# Minibinder substitutions against a Nocardia YCII-related protein

The target is a YCII-related domain-containing protein from Nocardia.

Target sequence: MYAHLVWFDRPRTAAELAAADFASANRIAPALATVPGLLDYYELRRPDGSGVVIGFGESEAALDAVRAAILATELLPGEDPALLPGPDRVEIYPVLRHNDTAAIYAEEARS

Starting binder sequence: SELARRIRALSDEKMGLVRADFEAFKARVEAALEKYEGDPEKRKKAETLLRWFRNITNNVLKDIESALSLDSVRFMHGPFLELKAKYNRQLDAI

A model of the two together, with the target as the first chain:
Amino acid sequence: MYAHLVWFDRPRTAAELAAADFASANRIAPALATVPGLLDYYELRRPDGSGVVIGFGESEAALDAVRAAILATELLPGEDPALLPGPDRVEIYPVLRHNDTAAIYAEEARS
Amino acid sequence: SELARRIRALSDEKMGLVRADFEAFKARVEAALEKYEGDPEKRKKAETLLRWFRNITNNVLKDIESALSLDSVRFMHGPFLELKAKYNRQLDAI
């Protein structure tokens, strides 16, 4: 299992956040629905609009395919690339340890 | 390690090719902007293509730089080449 962290280090304006939310719901999420090996992803955001998207995949290749699928999308009518500059950093990690707390708690309840 | 050095060397090579291709596309857009002086709609289309291709290029560079394997470096260059061809065709169609 691998994770990627896609960082938005700079504060973002209300207009940039609205553009990001529109792109996420209407262009990106549909593209990701077709990518095999994507497990989960989470969009984390600070009050100033900076944040990180954390994605988990079965392999590095699966996460490469996720980012490639996003790159291949076409801008939708009304989208402005000036409001969508993209991430500041990408980091990729092999997942060293995964503790499923639901499974852990279920096992503890049986002991 | 030798593998880590090979990954960095291939990454640097591919990033260099990606940057060169971006500069070539930018030069083509600059020429289109001169050609279409007085045509605001064609100029807007060309500027939008450049801005979006710059975003694509920057993202691909970060993906290549972050890659943990030779296969991931090679893979990310492929999608960029496909997008380069597409954006050049869209610029031609203005």

All structures and effects described here are predictions from a structural model, plausible but not verified by experiment.

## Binder helices 2 and 3 and their connecting loop

Statement: tyrosine in place of the binder's Ser72 would impair recognition of the target. True?

Prediction: True, recognition would be severely impaired relative to the parent sequence, meaning the best design so far. Ser72, on helix 3, hydrogen-bonds to the target's Glu60 and Asp64, whereas the mutant has no reliable bound position. A bulky ring probably cannot fit where the small hydroxyl meets these carboxylates.

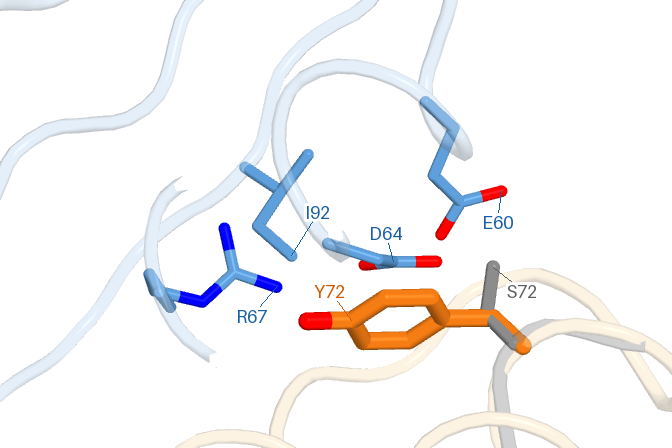
Tyrosine (orange) in place of Ser72 (gray), overlaid on the parent pose, with target Glu60, Asp64, Arg67 and Ile92 in blue. Only one of the repeated predictions is pictured each time, with dashes for its possible hydrogen bonds; the text counts only contacts that most of the models share.

Does tryptophan in place of the binder's Asp63 confer improved recognition of the target?

Prediction: No, modelled recognition worsens sharply. Asp63, on helix 2, forms a salt bridge with Arg67 on a target helix. Tryptophan removes the negative charge and adds bulk, either of which could explain why this mutant cannot be placed on the target with confidence.

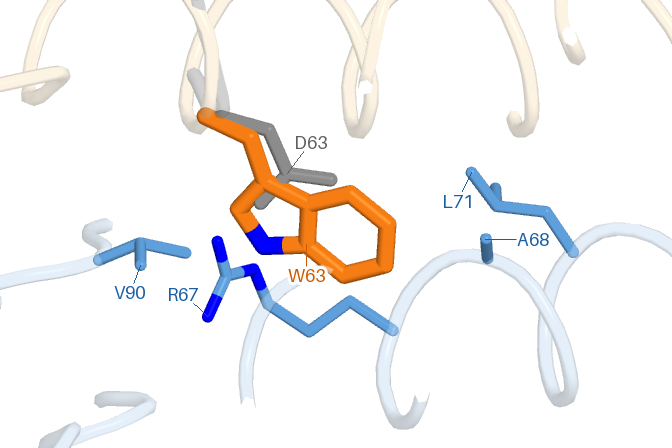
Tryptophan in place of Asp63, overlaid on the parent pose near target Arg67, Ala68, Leu71 and Val90.

Would swapping the parent sequence for the mutant with tryptophan in place of Ser66 improve our hit?

Prediction: No, a major setback is expected. Ser66, on binder helix 2, hydrogen-bonds to the backbone of target Val90 and lies against Val90 and Ile92. No convincing complex emerges with tryptophan, suggesting that the helix runs too close to this target strand to admit a large ring.

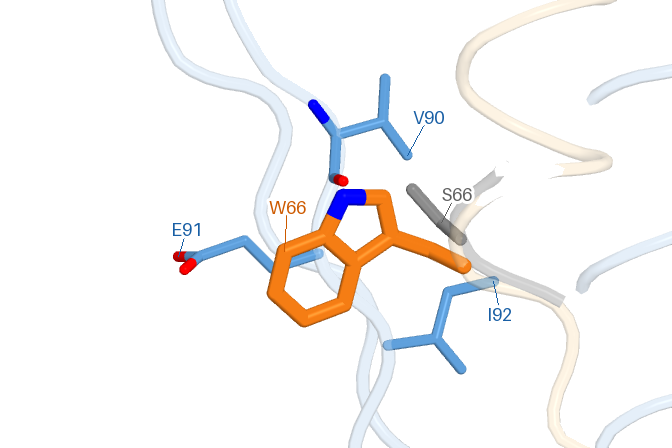
Tryptophan in place of Ser66, with target Val90, Glu91 and Ile92.

Is histidine in place of the binder's Phe75 likely to be harmful to binding?

Prediction: Yes, it is predicted to be very harmful. Phe75, on helix 3, covers Asp64, Ala65 and Ala68 on a target helix, and with histidine the binding mode becomes uncertain. The alanines offer a nonpolar surface that plausibly suits a phenyl ring better than a smaller, polar imidazole.

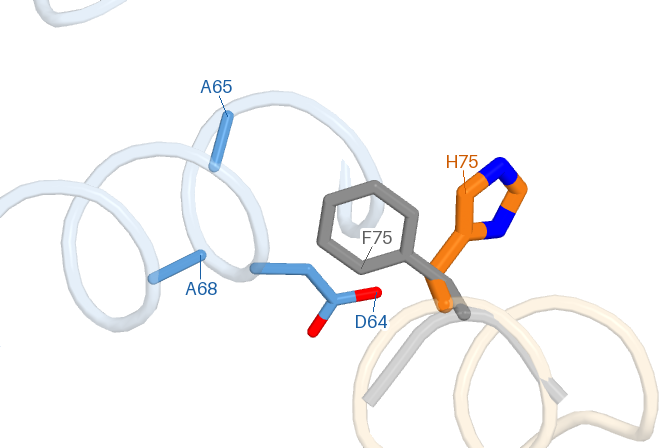
Histidine in place of Phe75, overlaid on the parent pose beside target Asp64, Ala65 and Ala68.

Statement: arginine in place of the binder's Ser69 would impair recognition of the target. True?

Prediction: True, recognition would suffer greatly. Ser69, in the connecting loop, hydrogen-bonds to target Glu60. Although arginine could in principle pair with that glutamate, the mutant finds no dependable placement. A short hydrogen-bond donor may matter more here than an opposite charge.

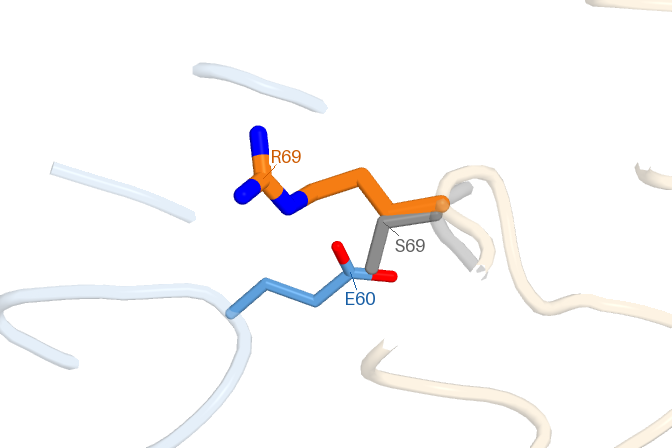
Arginine in place of Ser69, overlaid on the parent pose beside target Glu60.

Does tyrosine in place of the binder's Trp52 confer improved recognition of the target?

Prediction: No, computed recognition is far worse. Trp52, on helix 2, nestles against the target's Arg27, Leu75 and Pro81. Tyrosine is also aromatic, yet it leaves the complex poorly defined, perhaps because its smaller ring cannot span the same surface.

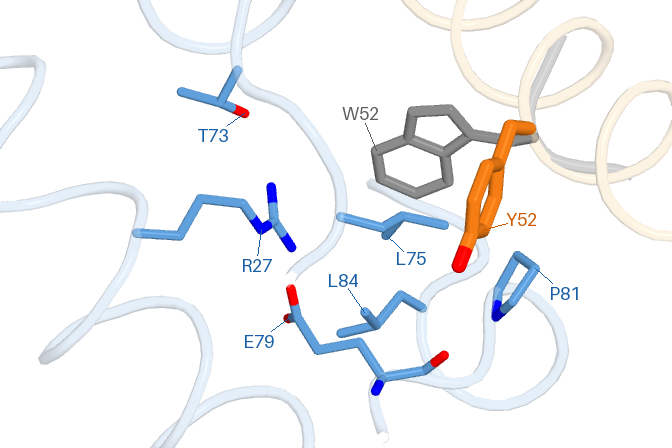
Tyrosine in place of Trp52, overlaid on the parent pose among target residues including Arg27, Leu75, Pro81 and Leu84.

## Around the target's Glu74 loop and Pro87 to Val90 stretch

Would swapping the parent sequence for the mutant with lysine in place of Gln90 improve our hit?

Prediction: Yes, a large improvement is expected. Gln90, on binder helix 3, only grazes target Glu74, while lysine forms a salt bridge with it. The new charge pair appears to outweigh a lost contact between binder Val60 and target Leu71. This mutant becomes the parent sequence.

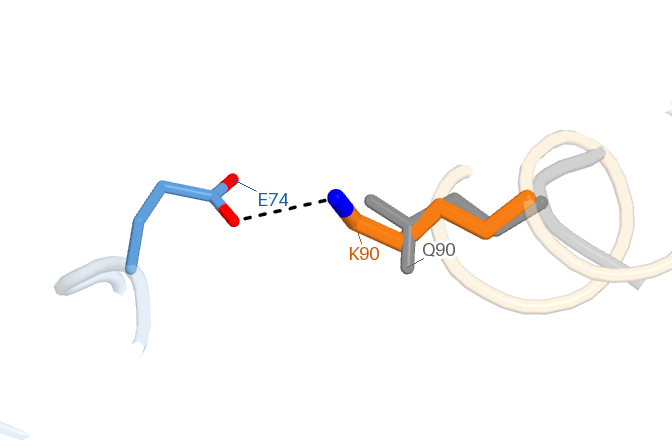
Lysine in place of Gln90, with target Glu74.

Is phenylalanine in place of the binder's Lys84 likely to be harmful to binding?

Prediction: Yes, the predicted harm is severe. Lys84, on helix 3, makes no consistent contact with the target, yet the mutant lacks a trustworthy bound arrangement. The contacts do not explain this result.

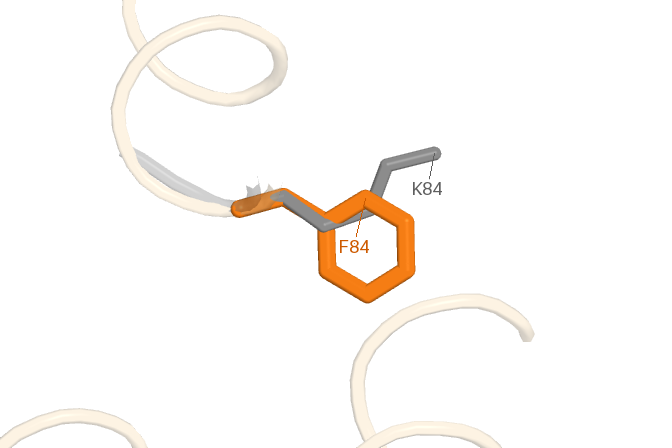
Phenylalanine in place of Lys84, overlaid on the parent pose, with no target residue near enough to draw.

Statement: arginine in place of the binder's Trp52 would impair recognition of the target. True?

Prediction: True, recognition would be greatly impaired. Arginine gains a salt bridge with target Glu74 but gives up tryptophan's packing against Arg27, Leu75 and Pro81. Binder Leu68 also loses touch with target Tyr2. Together with the tyrosine mutant, this suggests that the site needs the broad indole ring.

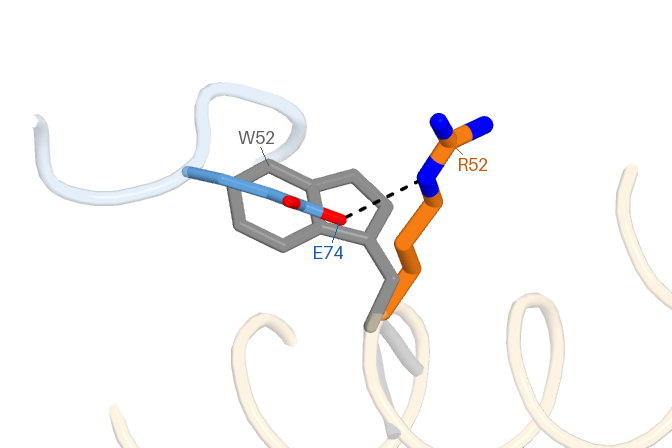
Arginine in place of Trp52, with target Glu74 and the parent binder overlaid on the mutant's pose.

Does leucine in place of the binder's Lys62 confer improved recognition of the target?

Prediction: Yes, modelled recognition improves. Lys62, on helix 2, rests on the target's Pro87 and Asp88. Leucine keeps those contacts and adds Arg89 and Val90, so its branched, nonpolar side chain seems to fit this strand more closely. Leu62 joins Lys90 in the parent sequence.

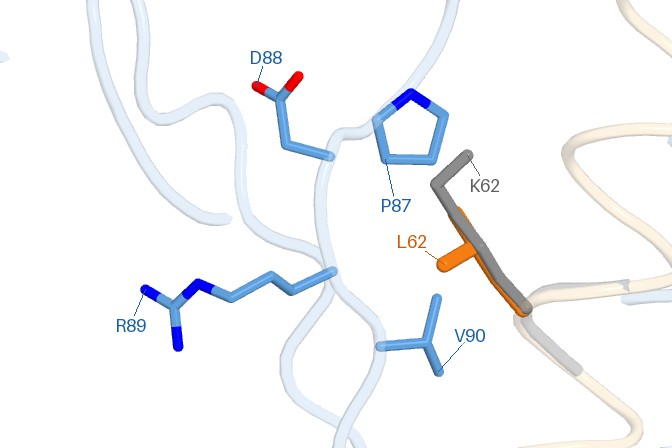
Leucine in place of Lys62, with target Pro87, Asp88, Arg89 and Val90.

Would swapping the parent sequence for the mutant with tyrosine in place of Lys86 improve our hit?

Prediction: No, a large setback is expected. Lys86, on binder helix 3, forms a salt bridge with target Glu74 and a hydrogen bond to the backbone of target Ala72. The mutant does not dock convincingly, probably because a rigid, neutral ring cannot stand in for the flexible, charged lysine.

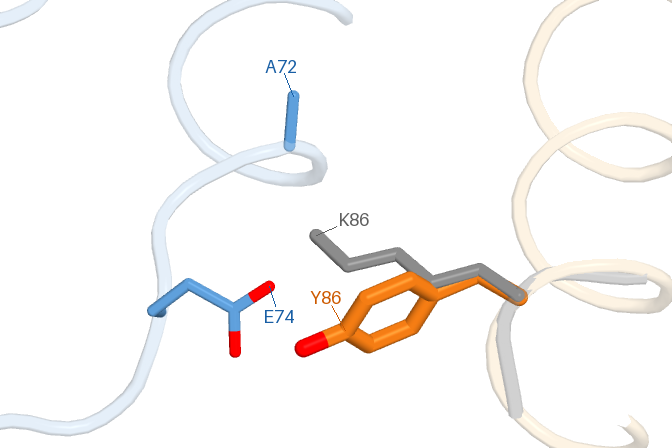
Tyrosine in place of Lys86, overlaid on the parent pose beside target Ala72 and Glu74.

Is aspartate in place of the binder's Leu62 likely to be harmful to binding?

Prediction: Yes, predicted binding is far poorer. Leucine lies along the target from Pro87 to Val90, whereas aspartate yields no well-defined complex. It offers less nonpolar surface than either leucine or lysine, and its charge may repel target Asp88.

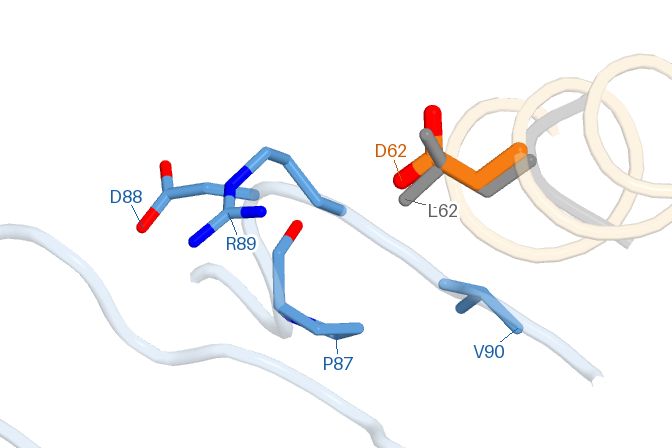
Aspartate in place of Leu62, overlaid on the parent pose along target Pro87 to Val90.

Statement: valine in place of the binder's Lys90 would impair recognition of the target. True?

Prediction: True, recognition would fall steeply. Short, uncharged valine cannot reproduce lysine's salt bridge with target Glu74, and the binder's placement becomes doubtful. Since the starting design docks with glutamine here, valine's nonpolar character or its low preference for helices may add to the damage.

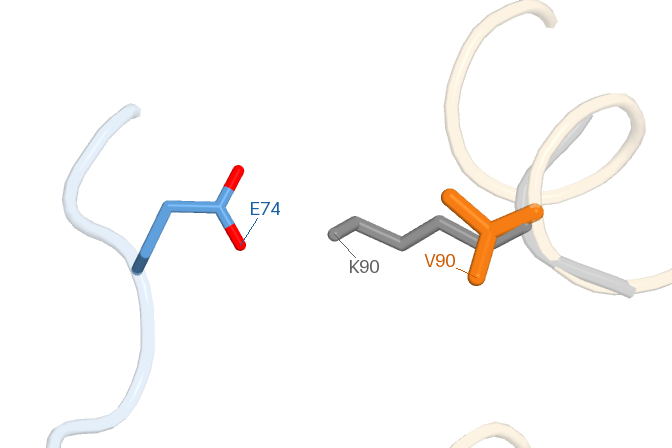
Valine in place of Lys90, overlaid on the parent pose beside target Glu74.

## Binder helix 2 beside the target's Leu84 to Pro87 loop

Does serine in place of the binder's Asn55 confer improved recognition of the target?

Prediction: No; computed recognition is essentially unaffected. Asn55 hydrogen-bonds to the backbone of target Leu84 and leans on Pro85, while serine only brushes those residues. These contacts apparently contribute little, and the parent sequence keeps Asn55.

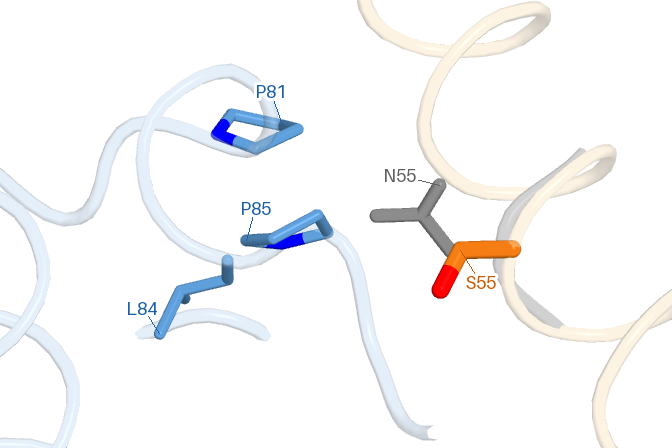
Serine in place of Asn55, with target Pro81, Leu84 and Pro85.

Would swapping the parent sequence for the mutant with glutamate in place of Asn59 improve our hit?

Prediction: No, it is expected to be a lateral change. Binder Asn59 hydrogen-bonds to target Arg67 and touches Leu71 and Pro87. Glutamate makes a salt bridge with Arg67 and keeps Pro87 but not Leu71. Elsewhere, binder Val60 regains target Leu71, while binder Trp52 loses target Leu84. The gains and losses may cancel, and the substitution is not carried forward.

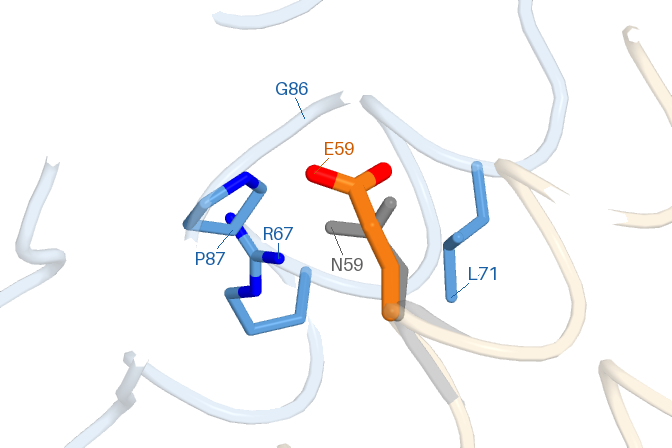
Glutamate in place of Asn59, with target Arg67, Leu71, Gly86 and Pro87.

Is isoleucine in place of the binder's Asn55 likely to be harmful to binding?

Prediction: No, it is predicted to be roughly neutral. Isoleucine gives up the hydrogen bond to the backbone of target Leu84, stays against Pro85 and reaches Pro81. As with serine, that bond looks dispensable. The parent sequence is unchanged.

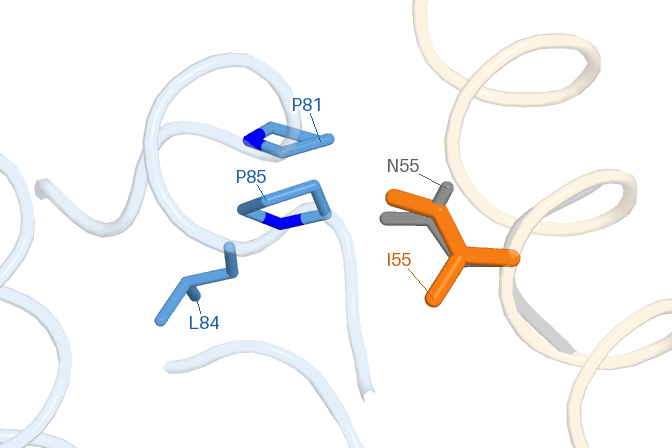
Isoleucine in place of Asn55, with target Pro81, Leu84 and Pro85.

Statement: leucine in place of the binder's Asn59 would impair recognition of the target. True?

Prediction: Not true; modelled recognition stays about steady. Leucine retains contact with target Leu71 and Pro87 but cannot hydrogen-bond to Arg67. Binder Val60 picks up target Leu71, while binder Trp52 and Pro79 part from target Leu84 and Ala68, respectively. Nonpolar packing seems sufficient at this position, though Asn59 stays in the parent sequence.

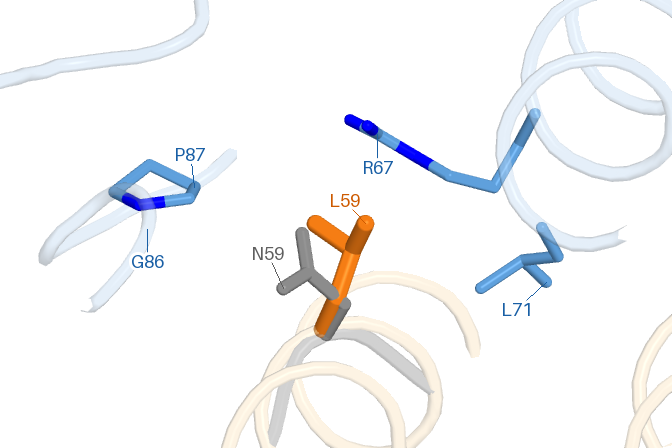
Leucine in place of Asn59, with target Arg67, Leu71, Gly86 and Pro87.

Does methionine in place of the binder's Asn59 confer improved recognition of the target?

Prediction: No; predicted recognition is much the same. Methionine also sits against target Leu71 and Pro87 without the bond to Arg67. Again binder Val60 gains target Leu71, and binder Trp52 loses target Leu84. The position appears tolerant of quite different chemistries, all of which touch Pro87, and Asn59 is retained.

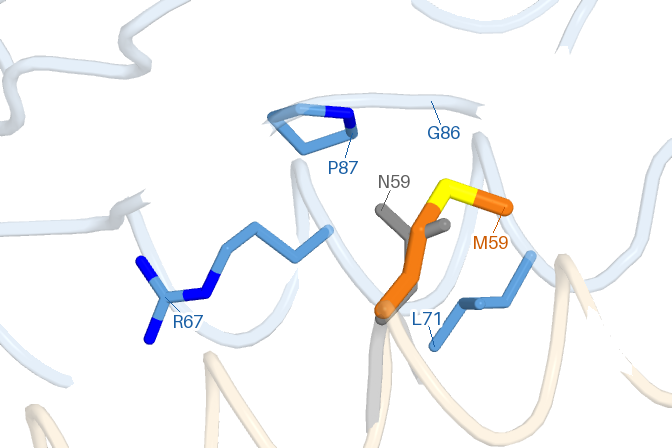
Methionine in place of Asn59, with target Arg67, Leu71, Gly86 and Pro87.

## Binder helix 3 opposite the target's Asp64

Would swapping the parent sequence for the mutant with histidine in place of Met76 improve our hit?

Prediction: Yes, an improvement is expected. Binder Met76 simply rests against target Asp64, whereas histidine keeps that contact and adds a hydrogen bond. A donor probably suits the carboxylate better than a nonpolar side chain does, in contrast to neighbouring binder position 75, which also faces alanines. His76 is carried forward.

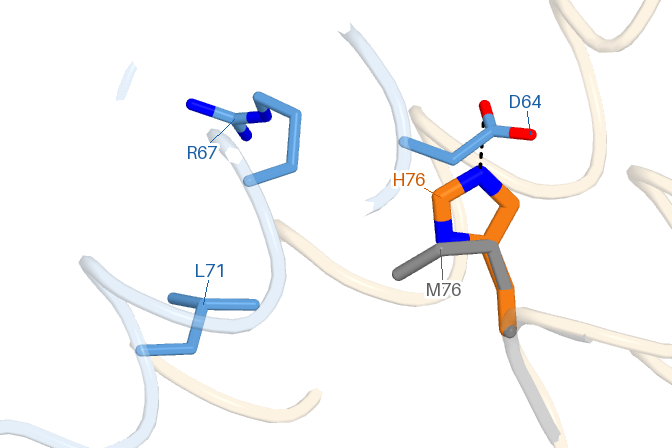
Histidine in place of Met76, with target Asp64, Arg67 and Leu71.

## The interface as a whole

The best design overall has leucine in place of Lys62, histidine in place of Met76 and lysine in place of Gln90. It is predicted to recognize the target far better than the starting binder, and its interface is modelled with confidence.

Its sequence is: SELARRIRALSDEKMGLVRADFEAFKARVEAALEKYEGDPEKRKKAETLLRWFRNITNNVLLDIESALSLDSVRFHHGPFLELKAKYNRKLDAI

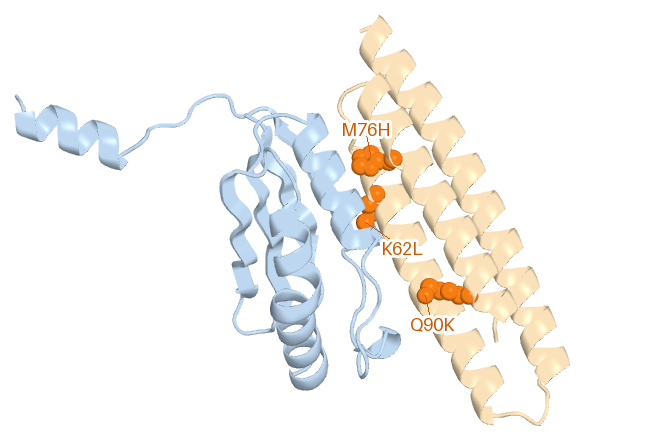
The whole complex, with the target pale blue, the binder pale orange, and the binder's Leu62, His76 and Lys90 side chains as orange spheres.

The predictions favor a binder that meets the target's charged residues with well-placed partners. On the binder, that means Lys86 and Lys90 for target Glu74, Asp63 for target Arg67, the small hydroxyls of Ser69 and Ser72 for target Glu60, and hydrogen bonds from Ser72 and His76 to target Asp64.

For packing, they favor the broad ring of binder Trp52 against target Arg27, Leu75 and Pro81, and nonpolar binder Phe75 over target Ala65 and Ala68. Along the target strand bearing Val90, they favor leucine at binder position 62 and a small serine at 66. Binder positions 55 and 59 accept each of the polar and nonpolar alternatives tried, without clear gain.

The binder substitutions to avoid, by these predictions, are bulky side chains at 63, 66, 69 and 72, a negative charge at 62, tyrosine or arginine at 52, histidine at 75, and uncharged replacements for the lysines at 86 and 90. Phenylalanine at 84 is also disfavored, even though that position has no steady contact with the target.